Researcher: The target is the ParE-like toxin domain-containing protein from Xenorhabdus.
Target sequence: MMICHSRTPEKIMSKAKMQLNRFKQGERISRKVKCTGKQKGAYSTLKINVGAFWRLLSRDAGKNWELMTHERYNKEILK
Starting antibody Fv, heavy chain then light chain: VH: EVQLVQSGPELKKPGASVKVSCKASGYTFTNSLMNWVRQAPGQGLEWMGWINPDTGEPTYADDFKGRFVFSLDTSVSTAYLQISSLKAEDTAVYYCERDDESSNWGQGTLVTVSS VL: DIQVTQSPSSLSASVGDRVTITCITSTDVDYYLNWYQQKPGKVPKLLISGYHRLQPGVPSRFSGSGSGTDFTLTISSLQPEDVATYYCLQDGSTPETFGQGTKVEIK

A model of the two together, with the target as the first chain:
């Protein structure tokens, strides 16, 4: 499942869906992410790149994904 | 090595149809959008749209909604552009282009529409 | 649809000259502007993506700048092999839009 903000370009939406389909098919395109200041539950955080400027972030081991700019992603992983 | 190999030049009469092929190799075909770009003789580049090879869904620029149809055969990693009811102003080189950070172009297919 | 106005439409310069090509978009395209080079009789080649990211193998005399609506391609020292038509492309909004092109020639 993927959520996104209303300002996402149509091309980026299409690319994000392609990346999630690859992930669902078992391709190793995700990376484990260490969130600063979290001890419990942090083991489940994954990212997928969507081009140079967008990221998909999951906080539940790939069950739900949020599409965001790389700037927002960098802020989110500091929480 | 990524390659996009397009079908050869076409000479058509007005009212006919043409189908241009673009065979991809060197990457997983369903991982990149495929753009189509037109260049009329002596003119600039014109974005026609893309097709999503993962879903089969095309997106067209306004000027290309109607007579222009994008399609795929994923079993042979090939994208197609079909143009129906050809007009003289359809005379152009048609390119396929892999939408990727490295950007890969087919060699172009000249379609000439002449009485 | 986003209009992309490229200027100049053509230019003629000497080897070693600094060349500047401008693209202006009708709406903010953020950083989604790309530059292509097409040499006579050749297919287009991506030079710069994301308004400033130089593609591998592209000479460092090429650079891109700007953001939002105003973008510039610069060739710091024009070389004979740079004779080409240059196009910008916005891909921040659908439909994507090419500029009309700038033909660069050597005097």
Structures and binding outcomes alike are computed here; nothing in this discussion has been measured.

Researcher: Numbers simply count along each chain, with H: and L: marking the antibody and "toxin" marking the target. The first candidate carries one change in CDR-H2, H:D54E. How does it fare?

Modeller: It is predicted to be harmless, with no clear difference from the start, which stays the incumbent. H:Asp54 hydrogen-bonds to toxin Asn21 and packs against it. H:Glu54 keeps both contacts and also reaches toxin Met18. The acid group is retained on a side chain one carbon longer, which probably explains why so little is disturbed.

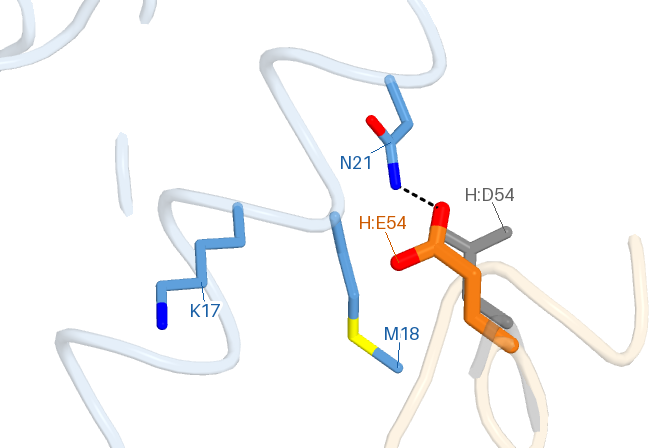
H:D54E beside toxin Lys17, Met18 and Asn21, with the old side chain in gray, the new one in orange and the toxin in blue. These views use one predicted model apiece and draw its polar contacts as dashes; only those that persist from model to model count as bonds in the text.

Researcher: The next candidate combines H:D54T with two light-chain changes, L:G50L in CDR-L2 and L:E96Y in CDR-L3. What happens?

Modeller: This trio is predicted to be harmful, so the starting design remains the incumbent. Before the changes, H:Asp54 holds toxin Asn21, L:Gly50 only grazes toxin Phe53, and L:Glu96 forms a salt bridge with toxin Lys11. The model can't place the new side chains reliably, so their contacts are unknown. One likely cost is at L:96, since tyrosine has no negative charge to offer Lys11, but the three effects can't be separated.

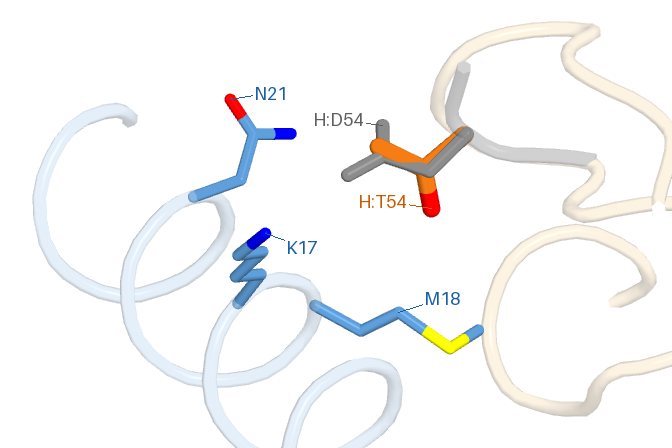
H:D54T, with toxin Lys17, Met18 and Asn21 drawn.

Researcher: Now H:D54E again, this time with L:Y32M in CDR-L1 and L:G92R in CDR-L3. Does the combination matter?

Modeller: Yes, it is predicted to be helpful, and all three changes carry forward into a new incumbent. H:Glu54 again touches toxin Met18 and Asn21. L:Tyr32 packed on toxin Pro9 and hydrogen-bonded to toxin Trp54; L:Met32 gives up that bond but packs on Pro9 and Ile12. L:Gly92 had only a marginal contact with Pro9, whereas L:Arg92 packs on it and hydrogen-bonds to the backbone of toxin Arg7. Since H:D54E alone made no clear difference, the light-chain changes probably matter here, though neither is isolated.

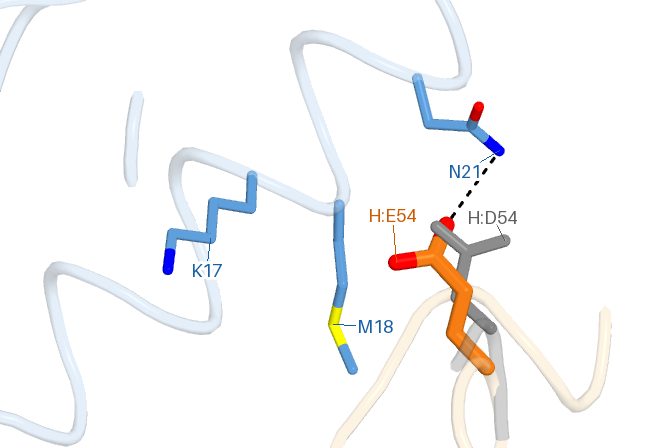
H:D54E in the three-change candidate, near toxin Lys17, Met18 and Asn21.

Researcher: From that incumbent, take H:L33S in CDR-H1 with L:R92K and L:E96Q in CDR-L3. What is the outcome?

Modeller: Strongly harmful, according to the prediction, and the incumbent stands. At stake are H:Leu33's packing on toxin Ser14 and Met18, L:Arg92's hold on Arg7 and Pro9, and L:Glu96's salt bridge with Lys11. None of the replacements is placed dependably. Serine probably offers too little nonpolar surface to replace leucine against Met18, but the loss belongs to the set as a whole.

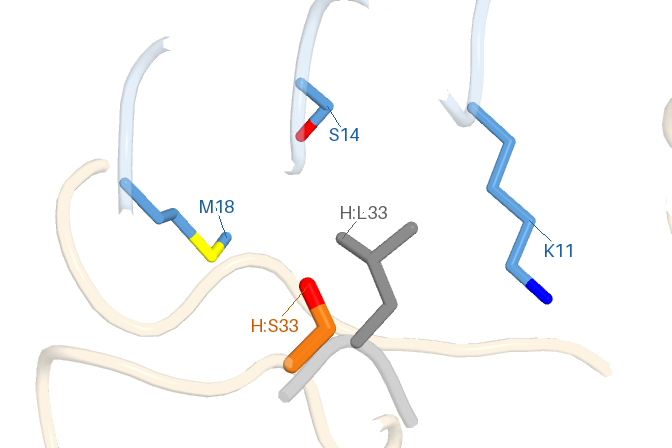
H:L33S, shown with toxin Lys11, Ser14 and Met18.

Researcher: A single change next, L:T94S in CDR-L3. The two side chains are similar, so what does the model say?

Modeller: The change is predicted to be harmful, and the incumbent keeps threonine. L:Thr94 hydrogen-bonds to toxin Glu10; L:Ser94 merely brushes it. Serine still has a hydroxyl, so the missing methyl group may leave it less well held. Contacts also shift elsewhere: H:Asn35 gains a hydrogen bond to toxin Lys11, while L:Asp91 loses its salt bridge with that same lysine and L:Arg53 loses its packing on Phe53.

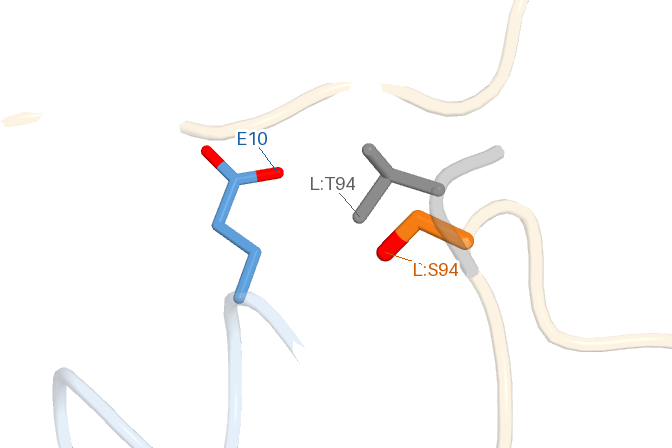
L:T94S facing toxin Glu10.

Researcher: Consider H:T59L in CDR-H2, L:G50E in CDR-L2 and L:R92H in CDR-L3 together. Where does that candidate land?

Modeller: It is predicted to be strongly harmful, so nothing is carried forward. H:Thr59 and L:Gly50 have only slight contacts, with toxin Glu10 and Phe53 respectively. L:Arg92 has more to lose: its packing on Pro9 and its hydrogen bond to the Arg7 backbone. The new side chains have no trustworthy positions, so the contacts can't show which change does the damage.

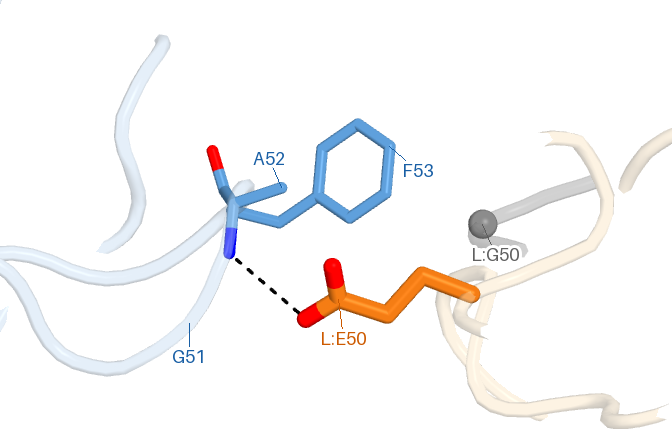
L:G50E, with toxin Gly51, Ala52 and Phe53 drawn.

Researcher: What about H:D99Y alone, in CDR-H3?

Modeller: That one change is predicted to be strongly harmful, and H:Asp99 stays in the incumbent. The aspartate packs on toxin Lys11 and forms salt bridges with both Lys11 and Lys15. Tyrosine gets no dependable placement. The likely reason is charge: a neutral ring can't replace a negative group that faces two lysines.

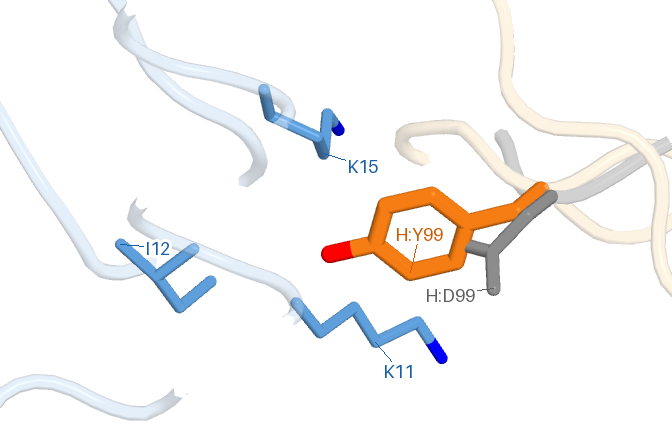
H:D99Y near toxin Lys11, Ile12 and Lys15.

Researcher: The next candidate has H:S32L in CDR-H1, L:R53T in CDR-L2 and L:R92W in CDR-L3. Is it an advance?

Modeller: No, the combination is predicted to be harmful, and the incumbent is unchanged. H:32 just grazes toxin Met18 with either side chain. L:Arg53 packs on toxin Ala52 and Phe53, but L:Thr53 only skims Phe53, probably because it is shorter. L:Trp92 still packs on Pro9 but loses the hydrogen bond to the Arg7 backbone, and L:Met32 loses its own packing on Pro9. The light chain's grip loosens in several places, and no single change can be blamed.

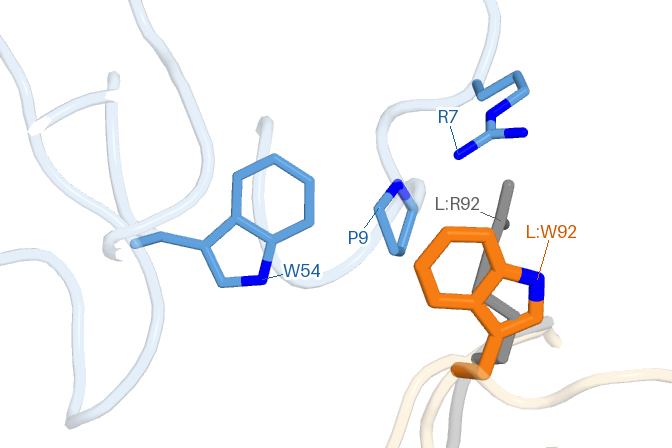
L:R92W, shown with toxin Arg7, Pro9 and Trp54.

Researcher: Next come H:L33E in CDR-H1, L:Y31N in CDR-L1 and L:R92Y in CDR-L3. What is predicted?

Modeller: A strongly harmful result, leaving the incumbent in place. H:Leu33 packs on toxin Ser14 and Met18, L:Tyr31 packs on Phe53 and hydrogen-bonds to its backbone, and L:Arg92 holds Arg7 and Pro9. The model offers no firm position for any replacement. Asparagine has no aromatic ring to set against Phe53, which may contribute, but the three changes are inseparable.

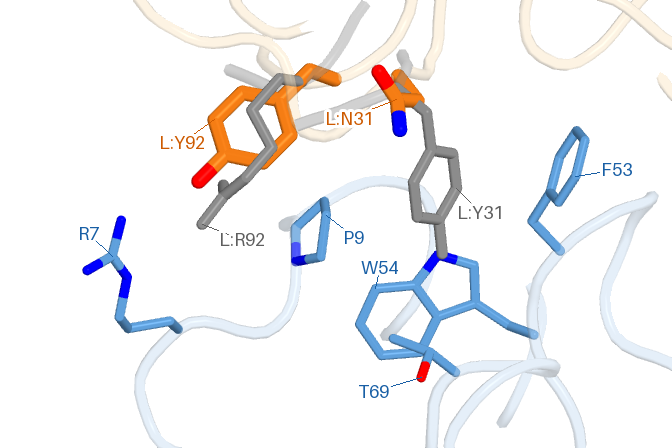
L:R92Y and L:Y31N, with toxin Arg7, Pro9, Phe53, Trp54 and Thr69.

Researcher: Then a heavy-chain set: H:L33F in CDR-H1, with H:N52Q and H:T59I in CDR-H2. Does a larger nonpolar group at H:33 change the picture?

Modeller: The set is predicted to be strongly harmful, and the incumbent holds. H:Leu33 packs on toxin Ser14 and Met18, H:Asn52 lightly touches the same two residues, and H:Thr59 sits at the edge of Glu10. The positions of the new side chains are too uncertain to interpret. Phenylalanine is nonpolar like leucine but bulkier, so fit may count as well as greasiness, though this candidate can't isolate that.

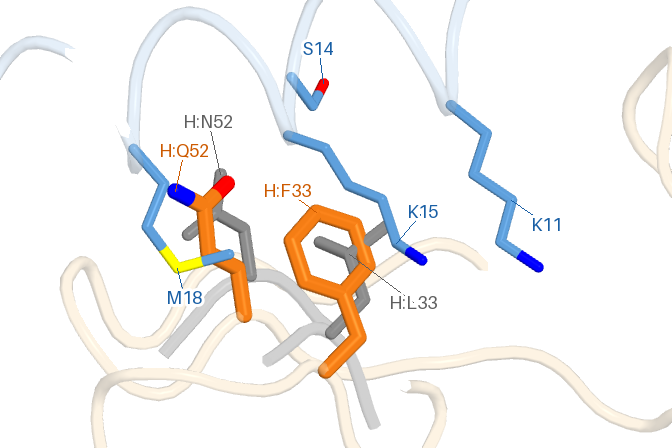
H:L33F and H:N52Q around toxin Lys11, Ser14, Lys15 and Met18.

Researcher: How about H:S32I in CDR-H1, H:N52L in CDR-H2 and L:T94R in CDR-L3?

Modeller: Together they are predicted to be strongly harmful; the incumbent remains. L:Thr94's hydrogen bond to toxin Glu10 becomes a salt bridge from L:Arg94, and H:Leu52 now packs on Ser14. H:Ile32 makes the same faint contact with Met18 that serine did. Meanwhile H:Leu33 loses its packing on Ser14 and Met18, and H:Glu54 loses Met18. Perhaps the bulkier H:Leu52 crowds its neighbors, but the blame is shared. The new salt bridge plainly doesn't rescue the candidate.

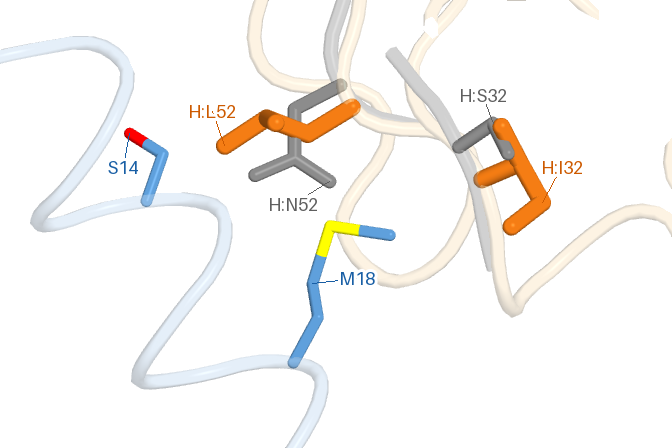
H:N52L and H:S32I, with toxin Ser14 and Met18 drawn.

Researcher: Try L:R53G alone, in CDR-L2.

Modeller: It is predicted to be harmful, so the incumbent keeps arginine. L:Arg53 packs on toxin Ala52 and Phe53, while L:Gly53 has no lasting contact with the toxin, as expected when the side chain is removed. H:Glu101 also loses its hydrogen bond to the Ala52 backbone. L:Tyr51 newly packs on toxin Ile12 and Lys15, but the prediction suggests this doesn't compensate.

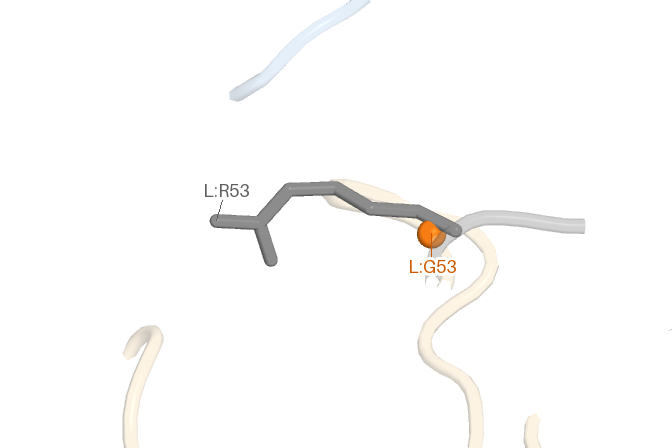
L:R53G, with the old binder laid onto the new pose and no toxin residue close enough to be drawn.

Researcher: Another single change, H:N31H in CDR-H1. What does histidine do there?

Modeller: Histidine is predicted to be helpful, and H:N31H enters the incumbent. The contacts don't explain why: H:Asn31 packs on toxin Arg22, and H:His31 does the same, with no other listed contact changing. The benefit belongs to this change, but its cause stays open.

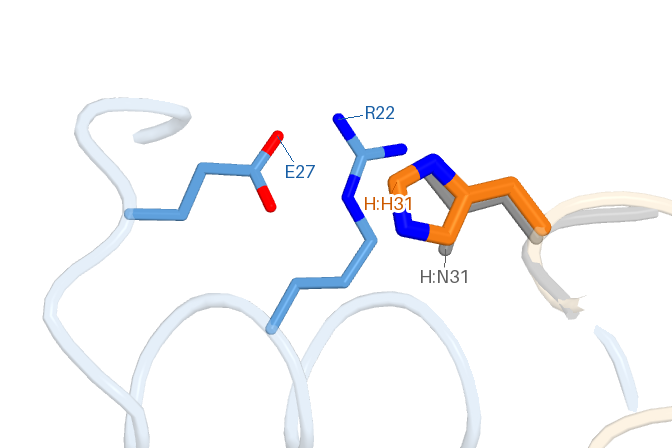
H:N31H beside toxin Arg22 and Glu27.

Researcher: Building on that, combine H:S32N in CDR-H1, H:T59H in CDR-H2 and L:Y31F in CDR-L1. What follows?

Modeller: This candidate is predicted to be helpful, and it becomes the incumbent with all three changes. The clearest difference is at L:31. Tyrosine has no steady toxin contact in the previous incumbent, whereas L:Phe31 packs on toxin Phe53, Trp54 and Thr69. A ring without a hydroxyl probably suits that largely nonpolar patch. H:Asn32 and H:His59 only graze Met18 and Glu10. Elsewhere H:His31 gains a hydrogen bond to toxin Glu27 and H:Asn35 gains one to Lys11, while L:Asp91 loses its salt bridge with Lys11. The credit still belongs to the group.

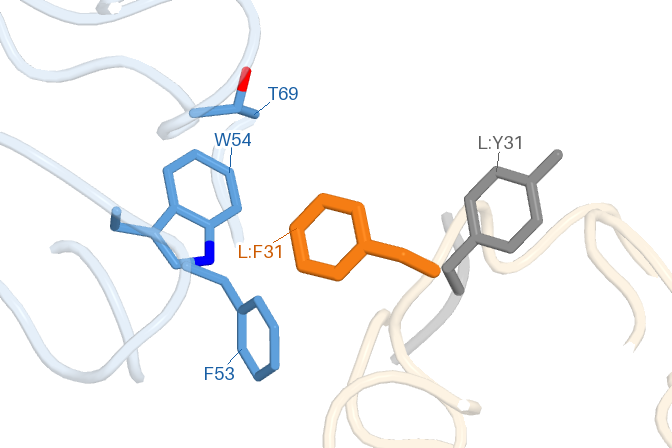
L:Y31F, shown with toxin Phe53, Trp54 and Thr69.

Researcher: Does L:G50Y, by itself in CDR-L2, add useful contact?

Modeller: It adds contact, yet it is predicted to be harmful, and L:Gly50 stays. Glycine only grazes toxin Phe53, while L:Tyr50 packs on both Ala52 and Phe53. However, L:Arg53 loses its packing on those same two residues. The bulky newcomer probably displaces a neighbor already doing that job.

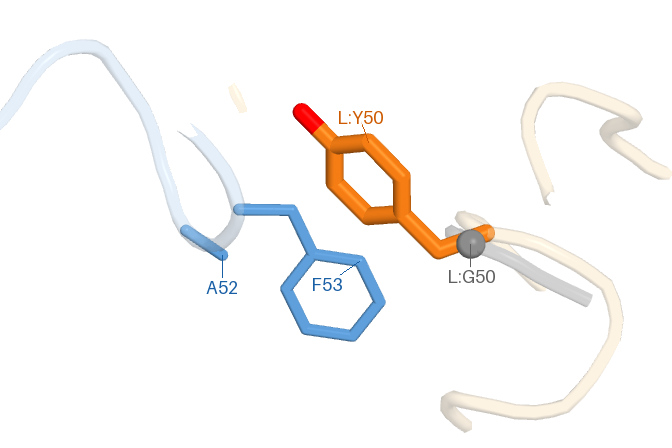
L:G50Y near toxin Ala52 and Phe53.

Researcher: And H:L33Y in CDR-H1, H:D99N in CDR-H3 and L:F31Y in CDR-L1?

Modeller: The prediction is strongly harmful, and the incumbent survives. H:Leu33 packs on toxin Lys11, Lys15 and Met18; H:Asp99 packs on and forms salt bridges with the two lysines; L:Phe31 packs on Phe53, Trp54 and Thr69. No replacement is placed with confidence. Asparagine lacks aspartate's charge, a likely part of the loss, but the changes come as a set.

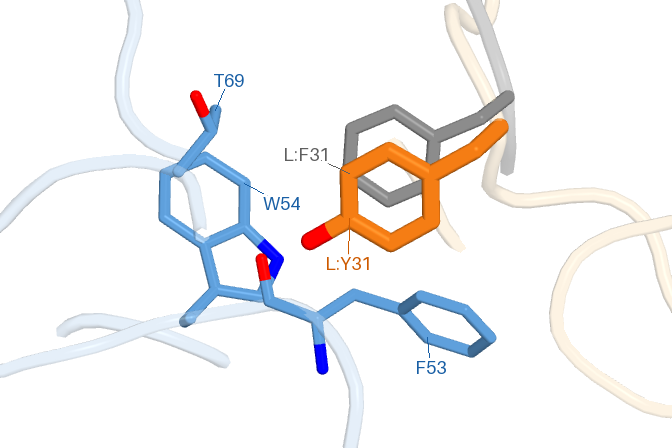
L:F31Y laid onto the earlier design's pose, with toxin Phe53, Trp54 and Thr69.

Researcher: Which design is best overall?

Modeller: The incumbent that carries H:N31H, H:S32N, H:D54E, H:T59H, L:Y31F, L:Y32M and L:G92R. It is predicted to be a large improvement over the start.
Final design, heavy chain then light chain: VH: EVQLVQSGPELKKPGASVKVSCKASGYTFTHNLMNWVRQAPGQGLEWMGWINPETGEPHYADDFKGRFVFSLDTSVSTAYLQISSLKAEDTAVYYCERDDESSNWGQGTLVTVSS VL: DIQVTQSPSSLSASVGDRVTITCITSTDVDFMLNWYQQKPGKVPKLLISGYHRLQPGVPSRFSGSGSGTDFTLTISSLQPEDVATYYCLQDRSTPETFGQGTKVEIK

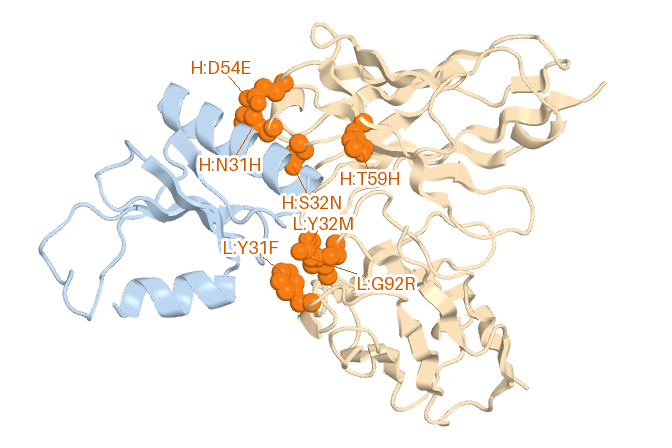
The whole final complex, with the toxin in pale blue, the binder in pale orange and the side chains that differ from the start as orange spheres.

Researcher: So what does this target want from a binder?

Modeller: The predictions favor negative charge facing toxin Lys11 and Lys15. H:Asp99 has the firmest support, since replacing it alone is strongly harmful. L:Glu96 plays a similar part, though its neutral replacements are tested only in combinations. Beside that charge, H:33 favors leucine: serine, glutamate, phenylalanine and tyrosine all appear in strongly harmful sets, never alone. At H:54 an acid that reaches toxin Asn21 is favored, with aspartate and glutamate close to interchangeable on their own. Histidine at H:31 is favored for reasons the contacts leave unclear.

On the light chain, the predictions favor a nonpolar aromatic at L:31 against Phe53 and Trp54, and methionine at L:32 near Pro9 and Ile12, both with shared credit. Arginine is favored at L:92, where it reaches the Arg7 backbone and Pro9; lysine, histidine, tryptophan and tyrosine appear only in losing combinations. Arginine at L:53 and threonine at L:94 have support from single changes.

What to avoid is neutralizing H:Asp99, trimming L:Arg53, or filling L:Gly50, where even added contact with the toxin comes at a neighbor's expense. A new contact is worth having only if the established ones survive it.